Q: The target is chorismate lyase: MLWQAPFQQIVQGHKNEDLNGPWRLILLGDGSLTRHLQLLTGQPVQIELIGMEHQEVAGAKDPLEVSELAVPLIKRQVWLCCCGQKLAWAESWWNREQAAQNLLDKSLPIWRSLTIKRAELFREVDGLALVNESWLEQSFDCTGPFWSRHYRFFRNSKELTVIREVFSPALEMWLGASTNTKNLE
The starting minibinder is: SPPSVTDLAYFKLGSGGDGLARMVLEGRKNPEKLTELQREVVDLLYKANKKARDNPEADKEYQKILREAAKGASDKDIKKMLRELIKKIEAQ

A: Every structure and outcome here is a computed prediction, untested by experiment.

Q: Would Y10F, D18G and R22N together be predicted to help or hurt the interaction?

A: Help, greatly. Binder Phe10 only grazes target Ala129, where tyrosine packed, and Asn22 gives up arginine's salt bridge to target Asp18. Binder position 18 makes no steady contact either way. Elsewhere, binder Pro3 and Leu13 gain target Ile50 and Ala5. These contacts hardly explain the gain, and no substitution can be credited alone. This mutant becomes the parent sequence.

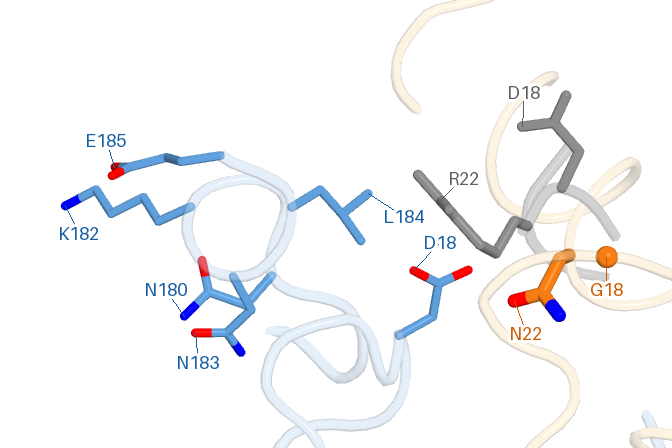
R22N and D18G near target Asp18 and Leu184, with old side chains gray, new ones orange and target residues blue. The close-ups each come from a single predicted structure, whose polar contacts are dashed; some don't hold up in repeat predictions, and the text doesn't count them.

Q: Tighter or looser predicted binding after D7E?

A: Much looser. Both acids pack against target Ala129 from the loop before the binder's strand, so the contacts leave the loss unexplained.

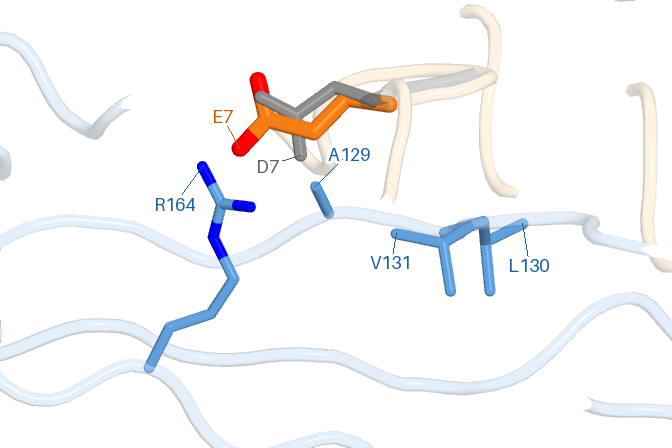
D7E with target Ala129 and Arg164.

Q: Rate P3V, T6F and R28Q together: is the prediction helps, hurts or neutral?

A: Hurts, badly, and the mutant has no reliable placement. In the parent sequence, Pro3 rests on target Ile50, Gln77 and Trp135, Thr6's backbone hydrogen-bonds to target Glu133, and Arg28 bonds to target Thr143 and Gly144. Any of the substitutions could be responsible.

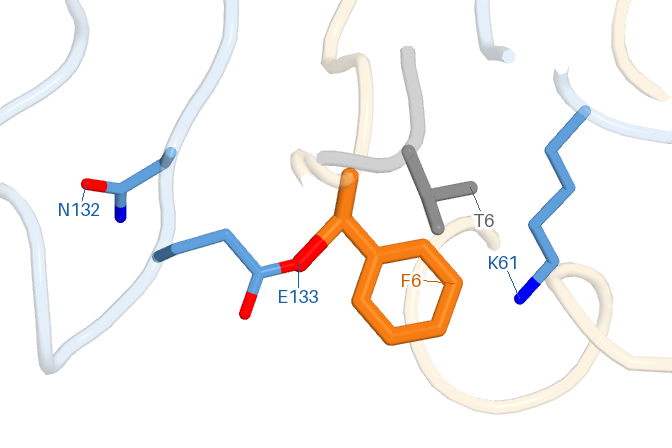
T6F with target Lys61, Asn132 and Glu133.

Q: Is L8I predicted to bind worse than the parent sequence?

A: Yes, far worse. This strand residue keeps its backbone bond to target Leu130 and its packing on Val131, and adds Asn132. However, binder Pro3 loses packing on target Ile50 and Gln77. Branching nearer the backbone may displace the preceding loop in this pose.

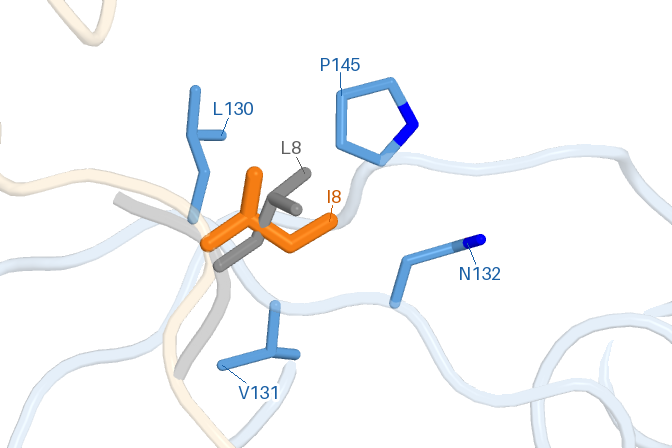
L8I with target Leu130, Val131 and Asn132.

Q: Might you tell me whether R53N is expected to weaken binding?

A: Yes, considerably. From the binder's second helix, Arg53 forms a salt bridge with target Glu133 and a hydrogen bond to Asn132's backbone. Asparagine loses both, probably lacking the charge and reach, and keeps only the backbone bond to target Lys61.

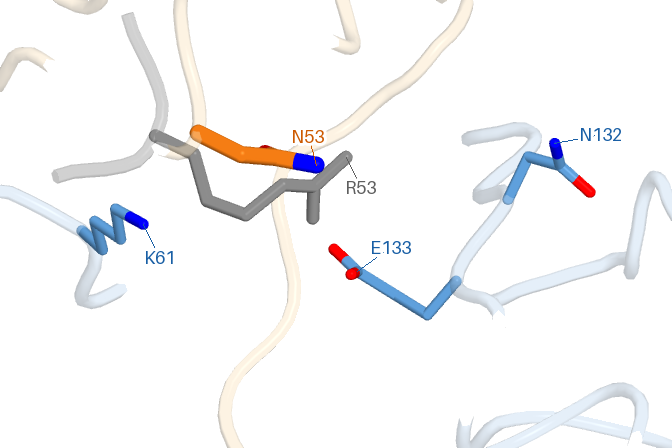
R53N with target Lys61, Asn132 and Glu133.

Q: Would F11L help or hurt the modelled interaction?

A: Hurt, a lot. On the binder's strand, Phe11 packs against target Leu19, Leu128 and Trp147. Leucine keeps the backbone pairing but packs only on Leu128, suggesting that this hydrophobic patch needs the broader ring.

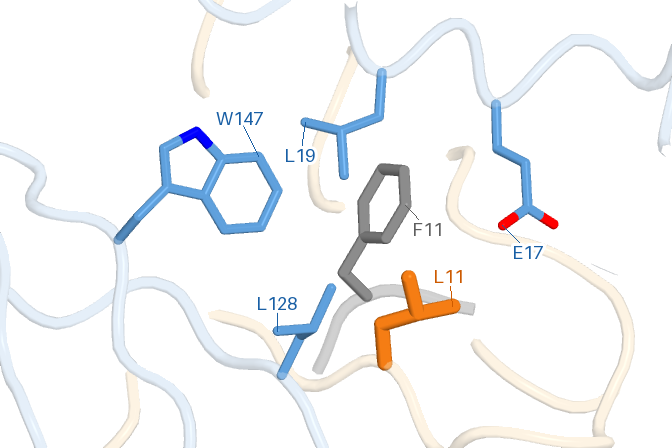
F11L with target Leu19, Leu128 and Trp147.

Q: Is predicted binding tighter or looser after P3K, A21L and K29E?

A: Far looser. Binder Lys3 loses proline's packing on target Ile50 and Gln77 while adding Trp89. Leu21 reaches target Trp147 as well as Leu130, and position 29 remains marginal. The binder shifts, parting its Phe11 from target Leu19, but the blame cannot be divided.

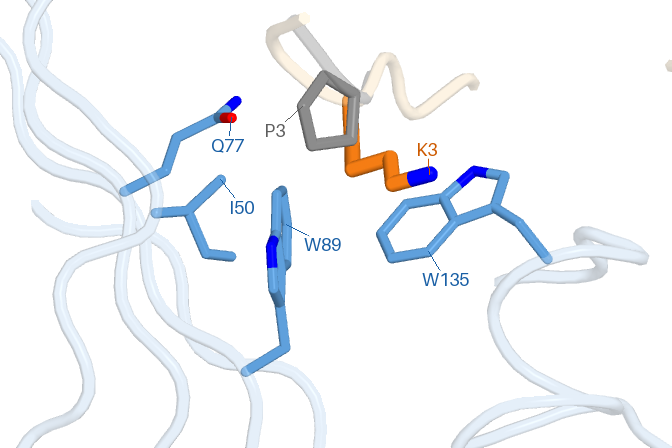
P3K with target Ile50, Gln77, Trp89 and Trp135.

Q: How do L25I, K29R and R67Q rate together in the predictions?

A: They hurt substantially, despite new contacts. Binder Ile25 keeps target Leu130 and Trp147 and adds Thr179, Arg29 gains a salt bridge to target Glu172, and position 67 stays off the interface. Binder Pro3 loses packing on target Ile50 and Gln77, though the responsible substitution is unclear.

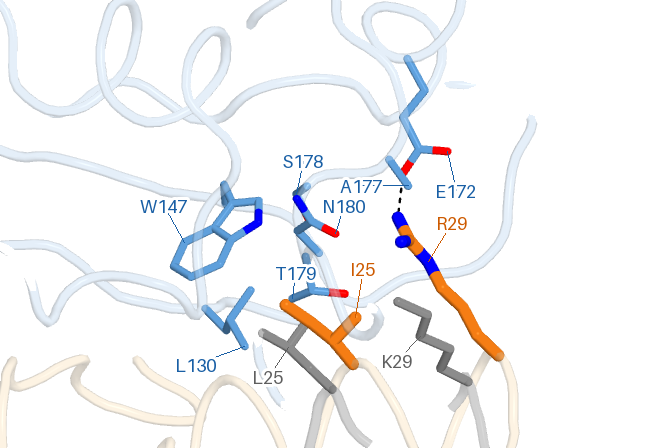
L25I and K29R with target Leu130, Trp147, Glu172 and Thr179.

Q: Is the L25D mutant computed to bind worse than the parent sequence?

A: Yes, much worse, with no dependable pose. Leu25, in the binder's first helix, lies against target Leu130 and Trp147. Burying a carboxylate there would probably cost hydration and sacrifice hydrophobic packing.

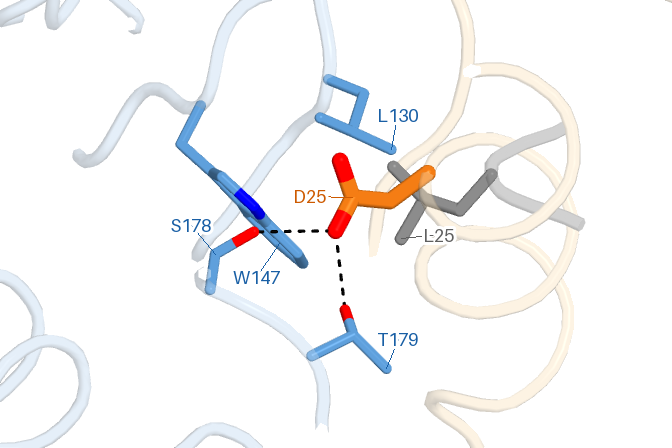
L25D with target Leu130 and Trp147.

Q: I wonder whether V5M, V24I and R53K make a weaker binder in the predictions.

A: Yes, markedly weaker. Binder Met5 keeps target Trp89 but trades Glu133 and Arg164 for Val131, Trp135 and Val166. Ile24 keeps valine's partners, target Leu130 and Pro145, while Lys53 retains only the Glu133 salt bridge. The pose moves, and binder Pro3 loses its bond to target Gln77. Methionine's bulk may contribute, but it is not tested alone.

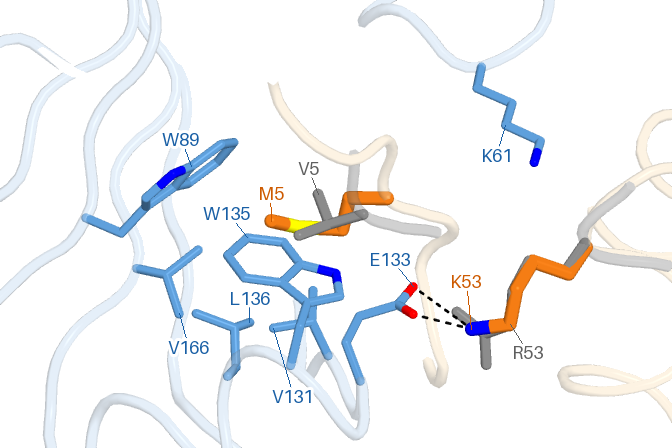
V5M and R53K with target Trp89, Glu133, Trp135 and Val166.

Q: Would V5A be expected to help or hurt?

A: Hurt, severely, leaving the binder's position uncertain. Its Val5 packs against target Trp89, Glu133 and Arg164, and alanine's single methyl is probably too small to anchor the loop there.

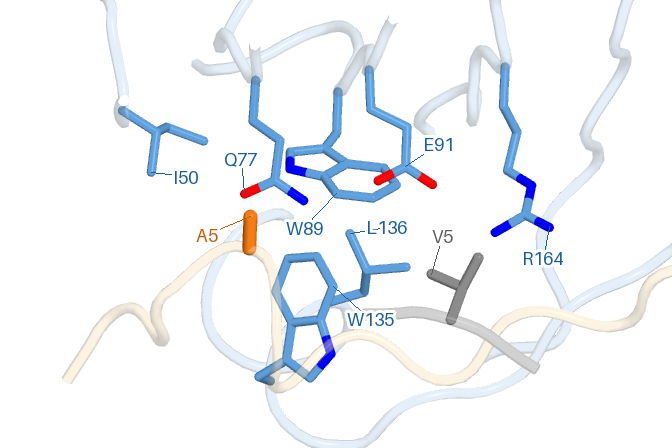
V5A laid onto the parent sequence's pose, with target Trp89, Trp135 and Arg164.

Q: Tighter or looser modelled binding after L13P?

A: Tighter. In the loop after the binder's strand, leucine touched target Ala5 and Ile10, whereas proline sits on Leu28 and Gly127. The pose shifts, bringing binder Phe10 onto target Gly127 and His150, although Phe11 leaves target Leu19. Proline's rigid ring may steady this arrangement. The mutant is the new parent sequence.

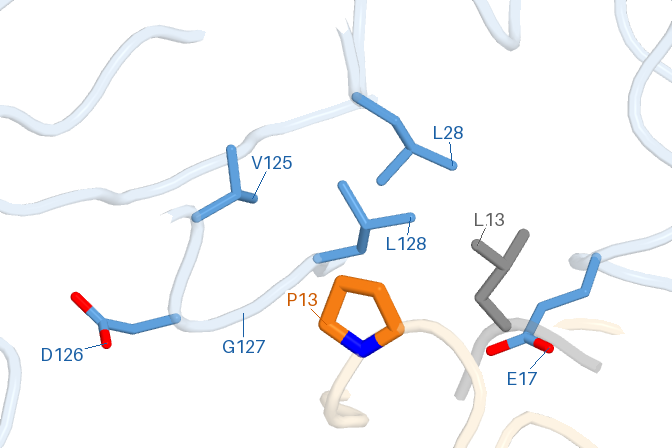
L13P with target Leu28 and Gly127, the old binder laid onto the new pose.

Q: Rate L8I on this parent sequence: predicted to help, hurt or be neutral?

A: Neutral. The backbone bond to target Leu130 persists, isoleucine adds packing on Leu130 and Asn132, and binder Thr6 gains hydrogen bonds, all without clear benefit. The earlier penalty apparently depends on the surrounding sequence and pose. Leu8 stays.

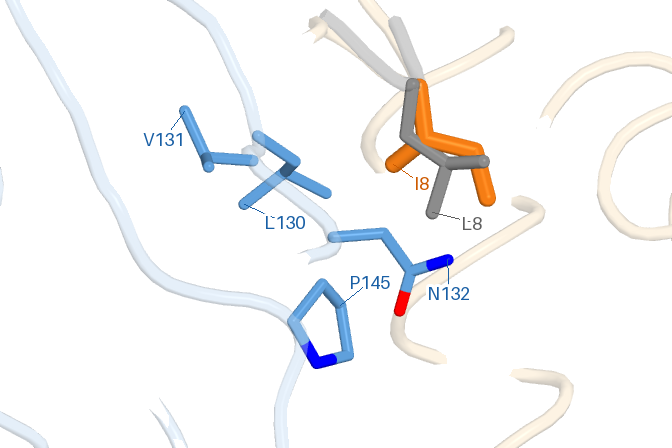
L8I with target Leu130, Val131 and Asn132.

Q: Is R53Y predicted to bind worse than the parent sequence?

A: Yes, worse. Tyrosine packs on target Lys61 and Glu133 but loses the salt bridge and the bond to Asn132. As with asparagine, a neutral side chain seems a poor replacement beside the target's glutamate.

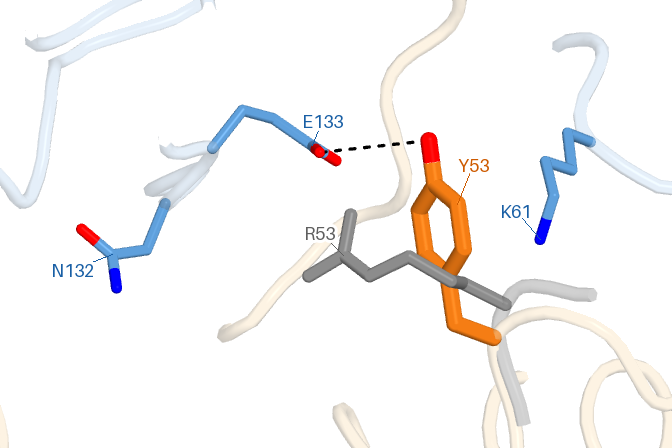
R53Y with target Lys61, Asn132 and Glu133.

Q: Could you tell me whether A9I weakens predicted binding?

A: It strengthens it. This strand residue keeps its backbone bond to target Leu130 and now packs against it too, while binder Val5 gains target Trp135 and Ala21 gains Trp147. The hydrophobic contact seems to outweigh hydrogen bonds lost by binder Arg28 and Arg53. A9I joins the parent sequence.

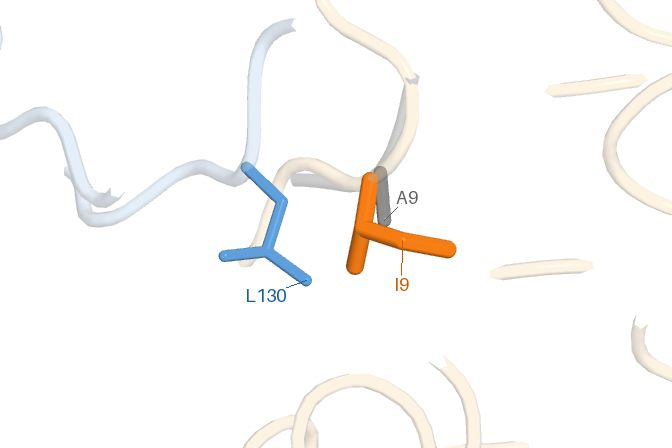
A9I with target Leu130.

Q: Would A21R help or hurt the computed interaction?

A: Hurt, heavily. Ala21, in the binder's first helix, nestles against target Leu130 and Trp147. Arginine keeps Trp147 and reaches Glu17, but both it and binder Ile9 lose their packing on Leu130. A long, charged side chain probably crowds this cluster.

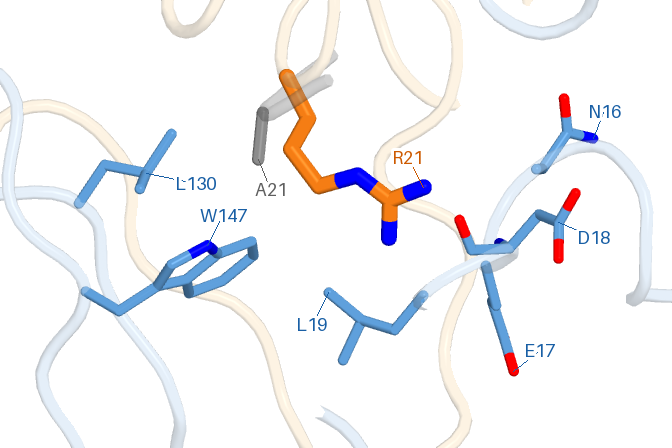
A21R with target Glu17, Leu130 and Trp147.

Q: Is binding expected to be tighter or looser after D54Q?

A: Neither, really. This binder loop residue loses its salt bridge with target Lys61, while binder Asn22 gains a bond to target Asp18's backbone. The bridge may contribute little, or the changes may cancel. Asp54 stays.

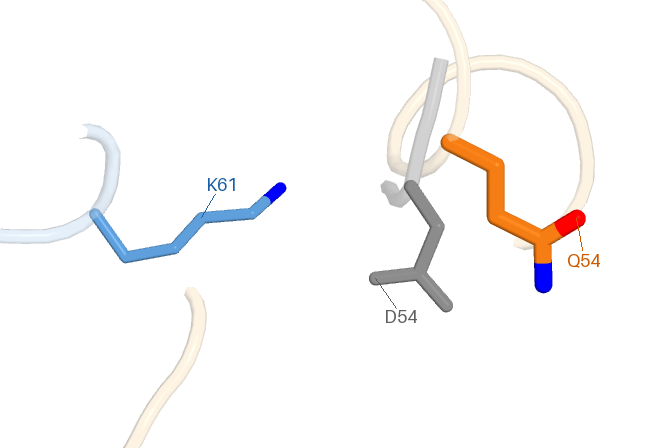
D54Q with target Lys61.

Q: Which design is best overall?

A: The one carrying A9I, Y10F, L13P, D18G and R22N, predicted to bind far better than the start: SPPSVTDLIFFKPGSGGGGLANMVLEGRKNPEKLTELQREVVDLLYKANKKARDNPEADKEYQKILREAAKGASDKDIKKMLRELIKKIEAQ

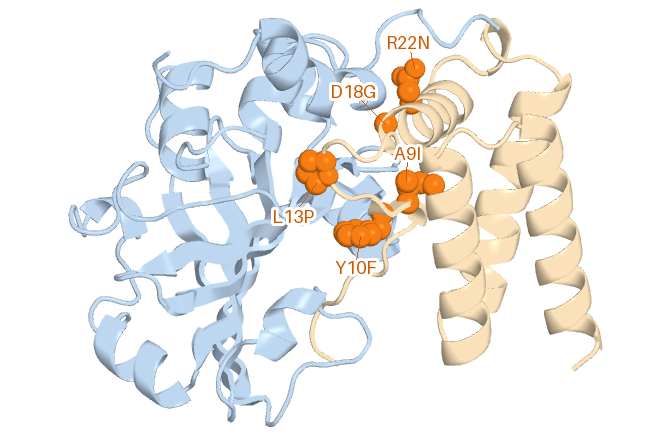
The final complex, with the target pale blue, the binder pale orange and side chains that differ from the start as orange spheres.

Q: What does this target want from a binder?

A: The predictions favor a strand pairing with target Leu128 and Leu130, backed by hydrophobic side chains. Binder Ile9, aromatic Phe11, small Ala21 and Leu25 cover the patch around target Leu130 and Trp147. At one end, binder Val5 fits against target Trp89 and Trp135, with Pro3 nearby. At the other, Pro13 sits on target Leu28 and Gly127. Binder Arg53 supplies a long, positive partner for target Glu133.

The predictions disfavor charge at binder positions 21 and 25, shrinking Val5 or Phe11, lengthening Asp7 and neutralizing Arg53. Extra contacts alone do not guarantee better predicted binding, particularly when the binder's opening loop loses its packing.